# Fitting a minibinder to a Bacillota transcriptional regulator

How can a small protein cover a surface that mixes oily side chains with charges of both signs? The site on this target, a transcriptional regulator from Bacillota (possibly just one domain of it), is mostly helical, with aromatic and aliphatic residues lying among lysines, arginines and carboxylates. A partner has to fit the nonpolar parts while leaving the charged groups with water or a suitable partner.

Target sequence: MKWDDAKQIINSDPEVIKELDNNSIKYKVVREIIKTRHELNLTQEQLAELVGTKQSNISRLESGEYNPTIEFLSKVAQAMGKTLEIRLQ

Starting minibinder, 91 residues: PSIDEILDYVFQLGGVYRNLKNEGKMTPQKLRLLVTALMIILYYVYEEFPNKEDILRVIDEIERVTAGFDPSNPDVIRAKELARSMRRRVQ

Predicted complex (target, then binder):
């Protein structure tokens, strides 16, 4: 089985491609948050405590189902000892 | 692609198709295509990556994605059975 075969199947649907394009940055940011939390060996509840928010807010962020504010993202990054950096290319 | 790139892509697929479902745009055909792509990714990772923990991470993410859809759907059932079988083989 080849990696490109999976991508070709997904890319055959214009509606899916539009959704990927419209939301790609959100998914990348959320995925980065998840990876960083795991690298620090933090549970969602522990991260929520460090942020000063409810665990349900971290869970909702990490689901990818809503678009978080820049302010909230910055607080989460700071709680993990990181700086949020944005590049326009 | 690296294992992290594969995990990122599977996560994105989960989000995209969940959004389509929430907007009332999912069809049996779209679900079949998602499941087919996920099964191809499972086979690819199982065949090409030597690290058992990396394979298990992809299995976990694919199971998380499939859990968001109708568990009685035959394509969803096939994907879940493949993931279970591969988890058994890796462990």
């Amino acid at each position: 089985m080849k990696w490109d075969d999976a991508k070709q199947i997904i890319n055959s649907d214009p509606e899916v491609i539009k959704e990927l394009d419209n939301n790609s940055i959100k998914y990348k940011v959320v995925r980065e948050i998840i990876k960083t939390r795991h690298e620090l060996n933090l549970t969602q509840e522990q991260l929520a405590e460090l942020v000063g928010t409810k665990q349900s807010n971290i869970s909702r962020l990490e689901s990818g189902e809503y678009n978080p504010t820049i302010e909230f993202l910055s607080k989460v990054a700071q709680a993990m000892g990181k700086t949020l950096e944005i590049r326009l290319q | 692609p690296s294992i992290d790139e594969i995990l990122d892509y599977v996560f994105q697929l989960g989000g995209v198709y969940r959004n389509l479902k929430n907007e009332g745009k999912m069809t049996p055909q779209k679900l079949r295509l998602l499941v087919t792509a996920l099964m191809i990714i499972l086979y690819y990772v199982y065949e090409e990556f030597p690290n058992k923990e990396d394979i298990l991470r992809v299995i976990d993410e694919i199971e998380r994605v499939t859990a968001g859809f109708d568990p009685s759907n035959p394509d969803v059932i096939r994907a879940k059975e493949l993931a279970r079988s591969m988890r058994r083989r890796v462990q």

All structures and binding effects here come from computation, and only experiments could confirm them. Each step makes one substitution in the template, the best design so far, and is compared with it. The binder meets the target mainly through its first two helices.

## Step 1: Glu23 to Lys

Binder Glu23, in the first helix, lies near target Glu19, which has the same charge. What happens when it becomes Lys?

Result: Predicted affinity is essentially unchanged, and the starting design remains the template. Lys23 forms a salt bridge with target Glu19. The pair may be so exposed that water screens both the old repulsion and the new attraction.

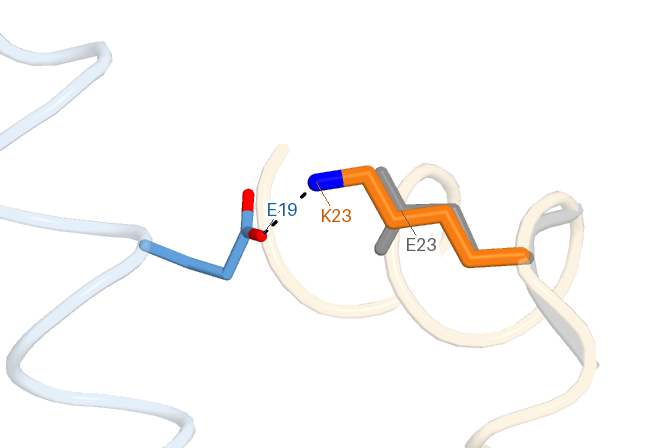
Binder Glu23 to Lys beside target Glu19, with the old side chain in gray, the new one in orange and the target in blue. These views use one predicted model apiece and draw its polar contacts as dashes; only those that persist from model to model count as bonds in the text.

## Step 2: Gln12 to Glu

Gln12, in the binder's first helix, rests against target Tyr27. How does Glu, similar in shape but negatively charged, fare there?

Result: The design ranks about level, so the template stays. Glu12 still touches Tyr27, although binder Val16 loses its side-chain contact with that residue. In this template, a side chain of the same shape appears to be enough.

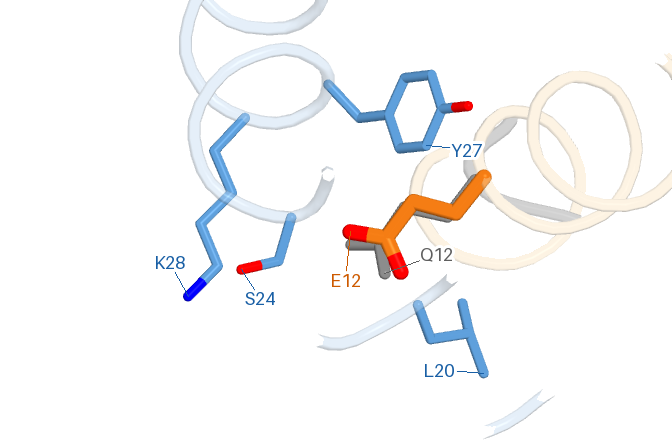
Binder Gln12 to Glu, with target Leu20, Ser24, Tyr27 and Lys28.

## Step 3: Ala37 to Ile

In the binder's second helix, Ala37 sits against target Ala6 and Ile10. What does the larger, branched Ile do here?

Result: The design is predicted to bind far worse and is set aside. Ile37 touches target Ile9 and Ile10 but no longer Ala6. Binder Tyr17 loses target Ile10, and binder Thr36 loses target Ile9. The helices probably approach so closely here that added bulk disturbs the neighboring contacts, even when that bulk is nonpolar.

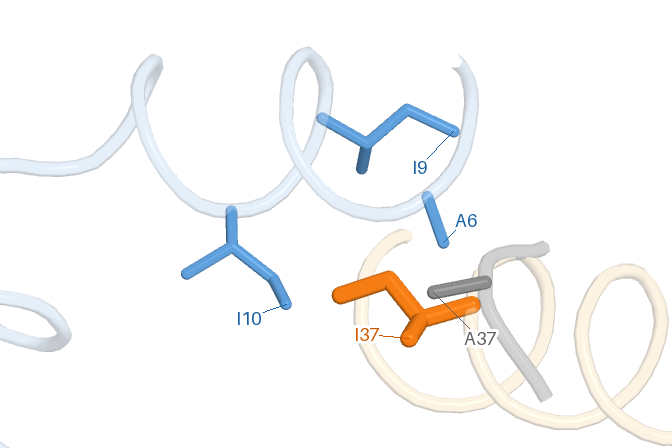
Binder Ala37 to Ile, with target Ala6, Ile9 and Ile10.

## Step 4: Gly15 to Met

Binder Gly15, in the first helix, has no side chain and makes a backbone hydrogen bond to target Tyr27. What follows from putting Met in its place?

Result: Predicted affinity rises sharply, and this design becomes the template. Met15 lies against target Tyr27 and Ser63. The backbone hydrogen bonds from binder positions 15 and 16 to Tyr27 disappear. Further along the helix, binder Asp4 gains salt bridges with target Arg31 and Lys35, and binder Asp8 switches from Lys35 to Lys28.

The flexible, nonpolar side chain plausibly fills space that glycine leaves empty. Methionine also favors a helix more than glycine does, which may steady this stretch of the binder.

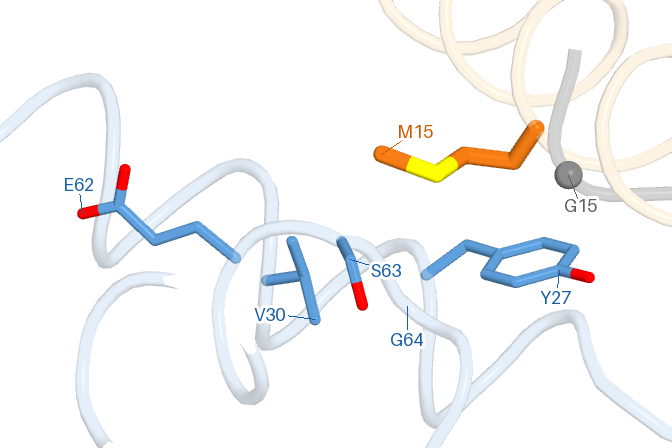
Binder Gly15 to Met, with target Tyr27, Val30, Glu62, Ser63 and Gly64.

## Step 5: Glu23 to Lys

With Met15 in place, binder Glu23 is still close to target Glu19. What does reversing its charge do in this setting?

Result: The ranking hardly moves, and Glu23 stays. Lys23 again forms the salt bridge with target Glu19. Seeing this in both templates suggests that the charge here matters little.

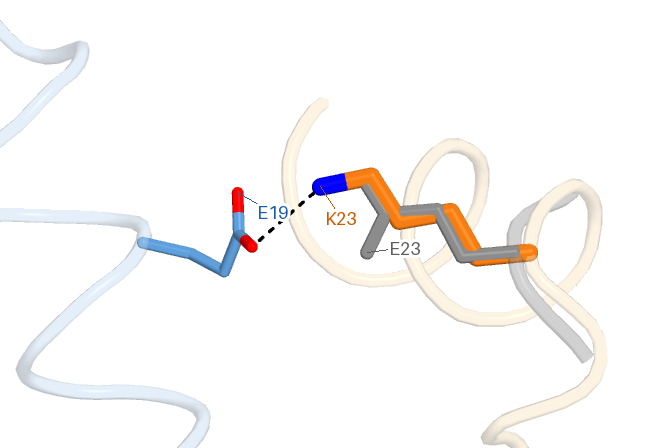
Binder Glu23 to Lys in the Met15 template, with target Glu19.

## Step 6: Phe11 to Ser

The ring of Phe11, in the binder's first helix, lies against target Tyr27, Val30, Arg31 and Ile34. How does the small, polar Ser compare?

Result: It ranks far worse and is dropped. Ser11 reaches only Arg31. Binder Met15 picks up contacts with target Val30 and Arg31, but the salt bridges gained by binder Asp4 and Asp8 in step 4 are lost. Serine seems much too small to cover this largely nonpolar patch.

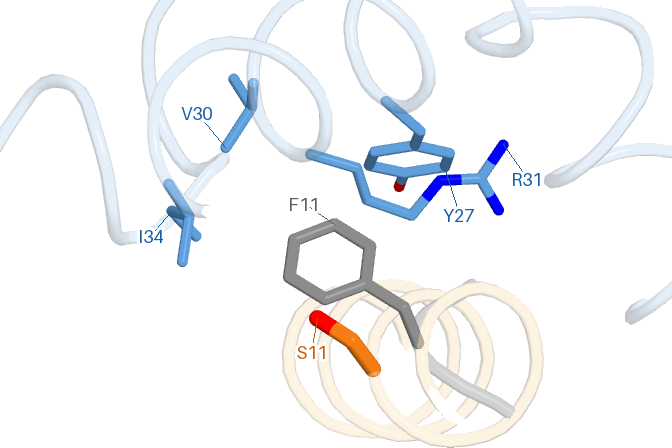
Binder Phe11 to Ser, with target Tyr27, Val30, Arg31 and Ile34.

## Step 7: Gln12 to Glu

In the current template, binder Gln12 touches target Ser24 and Tyr27 and hydrogen bonds to the Ser24 backbone. What does Glu do in these surroundings?

Result: Predicted affinity falls, so Gln12 is retained. Glu12 touches target Leu20 and Tyr27, while the Ser24 hydrogen bond and the salt bridges that binder Asp4 and Asp8 gained in step 4 are gone. A glutamine amide can donate a hydrogen bond to a backbone carbonyl, and a carboxylate cannot. The starting design has no such bond to lose, which may explain the neutral outcome of step 2.

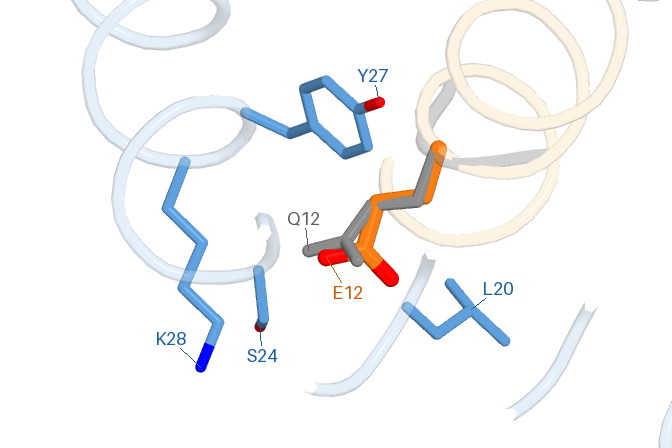
Binder Gln12 to Glu in the Met15 template, with target Leu20, Ser24, Tyr27 and Lys28.

## Step 8: Ile40 to Ser

Ile40, in the binder's second helix, contacts target Met1, Asp5 and Ala6. What is the effect of shrinking it to Ser?

Result: The design is predicted to bind about as well, and the template is unchanged. Ser40 keeps Met1 and Ala6, binder Tyr44 gains target Met1, and binder Ala37 trades target Ala6 for Ile9. The region around the start of the target chain may be adaptable enough to absorb the change.

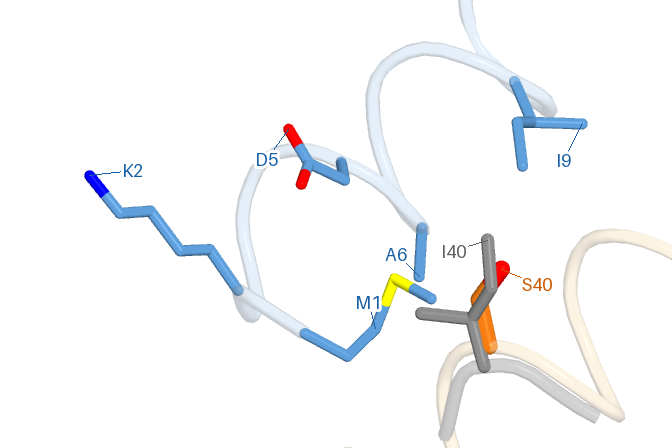
Binder Ile40 to Ser, with target Met1, Lys2, Asp5, Ala6 and Ile9.

## Step 9: Ala37 to Lys

The methyl group of binder Ala37 faces target Ala6 and Ile10. How does a long, flexible, positively charged Lys fare?

Result: Predicted affinity falls steeply, and Ala37 stays. Lys37 touches Ile10 and hydrogen bonds to its backbone, but loses Ala6. Binder Tyr17 also loses target Ile10. As with Ile, crowding is the likely cause, perhaps compounded by bringing a charge among nonpolar residues.

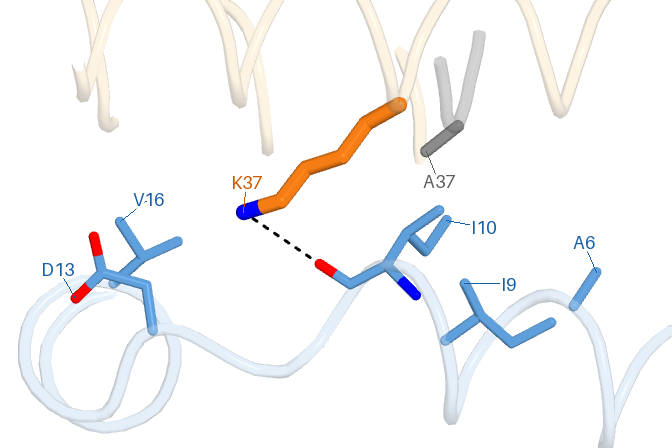
Binder Ala37 to Lys, with target Ala6, Ile9, Ile10, Asp13 and Val16.

## Step 10: Tyr9 to Pro

Binder Tyr9, in the first helix, leans against target Trp3 and Lys7. What happens with Pro at this position?

Result: This variant ranks far below the template and is not kept. Pro9 touches only Trp3. Binder Gln12 loses its hold on target Ser24, and binder Asp8 its salt bridge with target Lys28. Proline lacks the backbone NH that a helix uses for hydrogen bonding, so it probably distorts the helix as well as removing the aromatic ring.

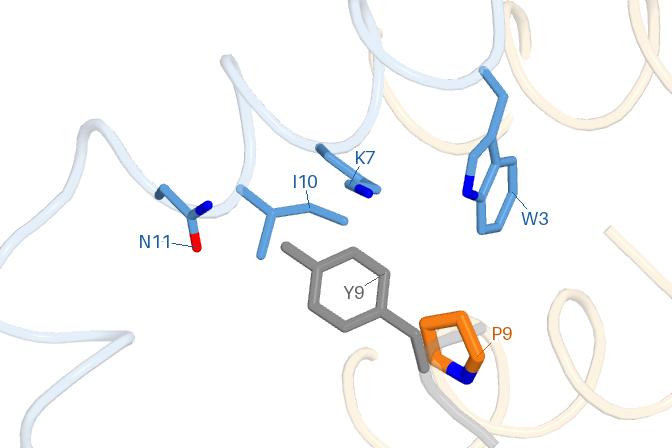
Binder Tyr9 to Pro, with target Trp3, Lys7, Ile10 and Asn11.

## Step 11: Glu47 to Lys

Glu47, in the binder's second helix, hydrogen bonds to the backbone of target Met1. What does exchanging it for Lys do?

Result: There is no clear change in predicted affinity, and the template keeps Glu47. Lys47 makes no lasting contact with the target. A hydrogen bond to a chain end, which is often mobile and well solvated, is probably worth little.

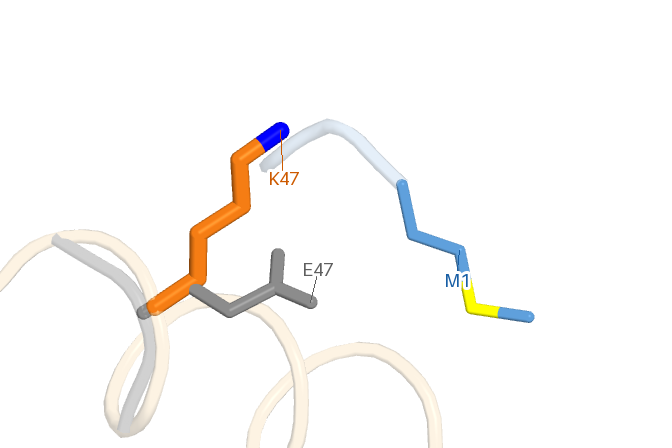
Binder Glu47 to Lys, with target Met1.

## Step 12: Val16 to Met

Binder Val16, in the first helix, nestles among target Val16, Glu19, Leu20 and Tyr27. How does the longer Met compare?

Result: The design is predicted to bind worse, so Val stays. Met16 touches the same target residues. Binder Asn19 gains a hydrogen bond to the backbone of target Gly64, while binder Gln12 loses its own to Ser24. These contacts do not clearly explain the decline, though compact valine may simply fit the space better.

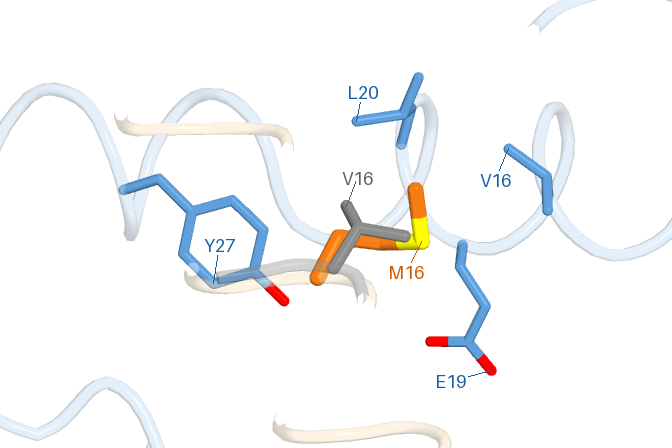
Binder Val16 to Met, with target Val16, Glu19, Leu20 and Tyr27.

## Step 13: Ala37 to Asp

What if binder Ala37, next to target Ala6 and Ile10, becomes the short, negatively charged Asp?

Result: The design ranks much worse and is discarded. Asp37 keeps only Ile10, and the contacts around that target residue rearrange, with binder Leu13 losing it and binder Ile40 and Ile41 gaining it. Burying a carboxylate is likely costly. Still, nonpolar, positive and negative replacements all lose Ala6 and all rank far worse, which points to size as the shared problem.

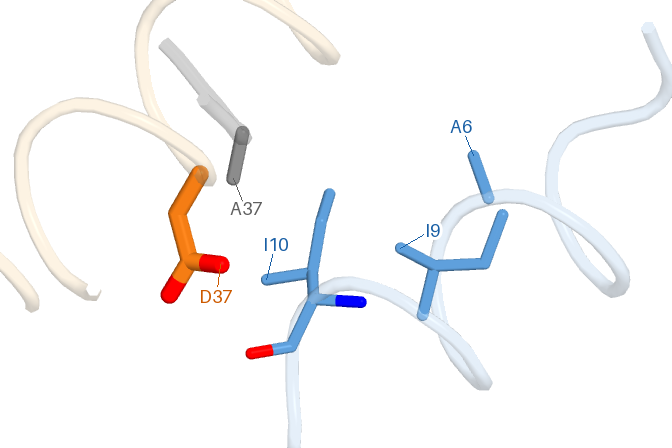
Binder Ala37 to Asp, with target Ala6, Ile9 and Ile10.

## Step 14: Phe11 to Leu

Binder Phe11 spans target Tyr27, Val30, Arg31 and Ile34. How does Leu, also nonpolar but without a ring, perform?

Result: A large fall in predicted affinity leaves Phe11 in place. Leu11 touches Arg31 and Ile34 but misses Tyr27 and Val30. As with Ser, binder Met15 gains target Val30, and the step 4 salt bridges vanish. Being hydrophobic is apparently not enough, and the patch seems to need the reach and flat face of the ring.

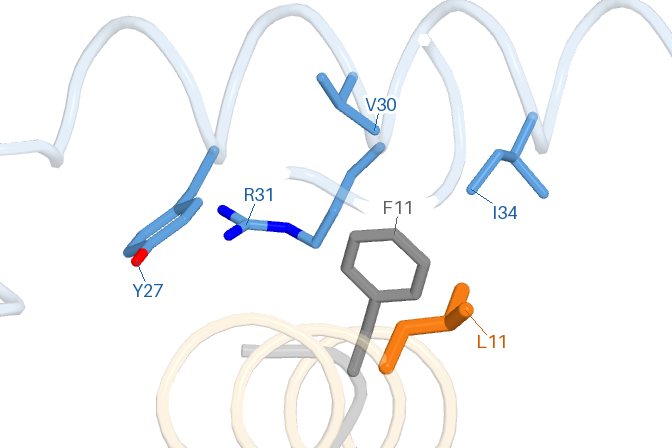
Binder Phe11 to Leu, with target Tyr27, Val30, Arg31 and Ile34.

## Step 15: Leu13 to Met

Leu13, in the binder's first helix, contacts target Ile10. What comes of replacing it with the unbranched Met?

Result: It ranks worse, and Leu13 is retained. Met13 still touches Ile10, so the local contacts offer little explanation. The step 4 salt bridges from binder Asp4 and Asp8 are lost, which could reflect a small shift in how the helix sits.

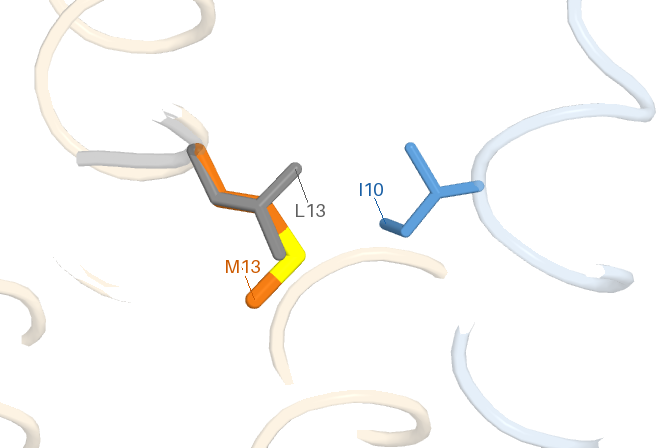
Binder Leu13 to Met, with target Ile10.

## Step 16: Lys25 to His

Binder Lys25, in the loop between the first two helices, only grazes target Glu15 in the current template. What does His do there?

Result: Predicted affinity holds about steady, and the template is unchanged. His25 lies against Glu15 and hydrogen bonds to it. At this edge of the site, the new bond may merely replace one that water already supplies.

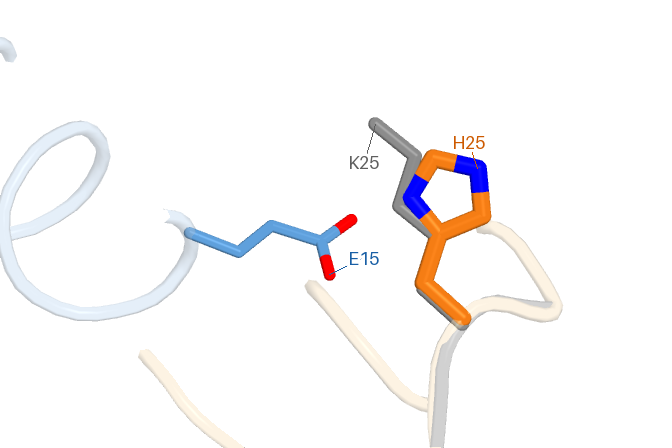
Binder Lys25 to His, with target Glu15.

## Step 17: Tyr9 to Asp

The aromatic side chain of binder Tyr9 meets target Trp3 and Lys7. How does the acidic Asp fare in its place?

Result: The design is predicted to bind worse and is not adopted. Asp9 touches Trp3 and forms a salt bridge with Lys7, while the step 4 salt bridges are lost. The new ion pair apparently cannot replace the broad surface of the ring. The decline is smaller than with Pro, consistent with proline's additional cost to the helix.

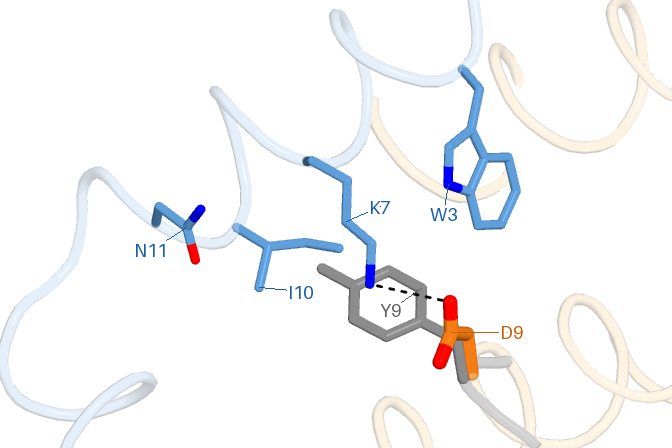
Binder Tyr9 to Asp, with target Trp3, Lys7, Ile10 and Asn11.

## Step 18: Asn19 to His

Binder Asn19, in the first helix, makes only faint contact with target Glu19 and Tyr27. What changes when it becomes His?

Result: Predicted affinity rises, and this design becomes the template. His19 lies against target Glu19 and Glu65 and hydrogen bonds to Glu65. Binder Asn22 gives up its own hydrogen bond to Glu65, binder Leu20 loses target Glu19, and binder Glu23 is no longer close to that like charge. The imidazole ring probably suits this acidic spot because it offers both a larger contact surface and a hydrogen bond donor.

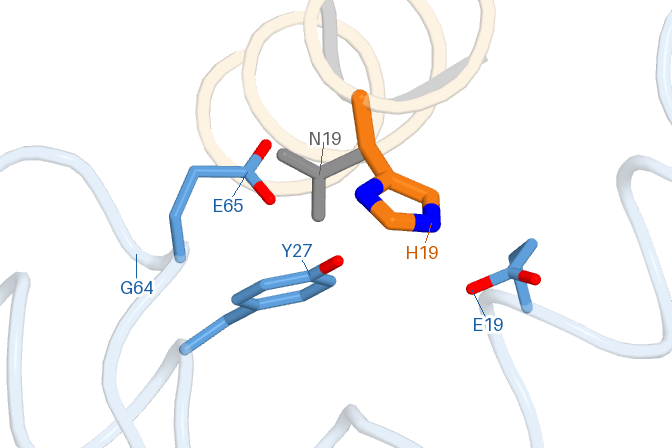
Binder Asn19 to His, with target Glu19, Tyr27, Gly64 and Glu65.

## The best design

The best design carries Gly15 to Met and Asn19 to His. It is predicted to bind far better than the starting design, and its interface is modelled with confidence.

Final sequence: PSIDEILDYVFQLGMVYRHLKNEGKMTPQKLRLLVTALMIILYYVYEEFPNKEDILRVIDEIERVTAGFDPSNPDVIRAKELARSMRRRVQ

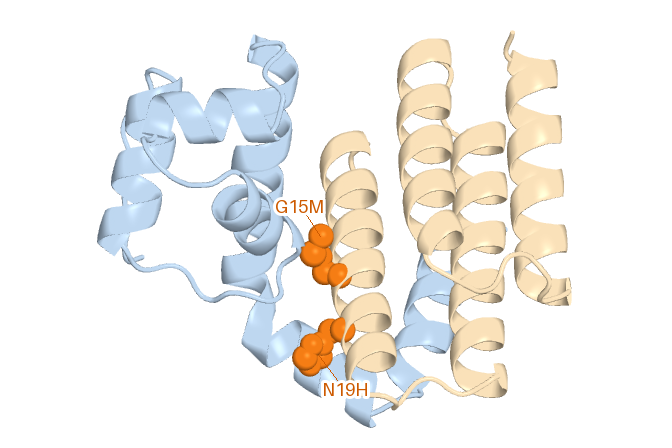
The final complex, with the target in pale blue, the binder in pale orange and the substituted side chains Met15 and His19 as orange spheres.

## What does this target want from a binder?

The predictions favor a first helix that covers the surface around target Tyr27. Binder position 11 does best with the aromatic Phe, reaching across to target Val30, Arg31 and Ile34. Position 15 benefits from Met against target Tyr27 and Ser63, and position 19 from His between target Glu19 and Glu65. Position 12 prefers Gln, which can donate a hydrogen bond to target Ser24.

Toward the start of the target chain, the predictions favor Tyr at binder position 9, against target Trp3 and Lys7, and the small Ala at position 37, against target Ala6 and Ile10. The branched Leu13 and Val16 of the binder both rank above Met. Binder positions 23, 25, 40 and 47 tolerate the substitutions tried.

The changes to avoid are extra bulk or charge at position 37, loss of the rings at 9 and 11, and proline within the first helix. New salt bridges or hydrogen bonds at the rim bring no predicted gain at positions 23 and 25, so close fit appears to be the first priority on this target.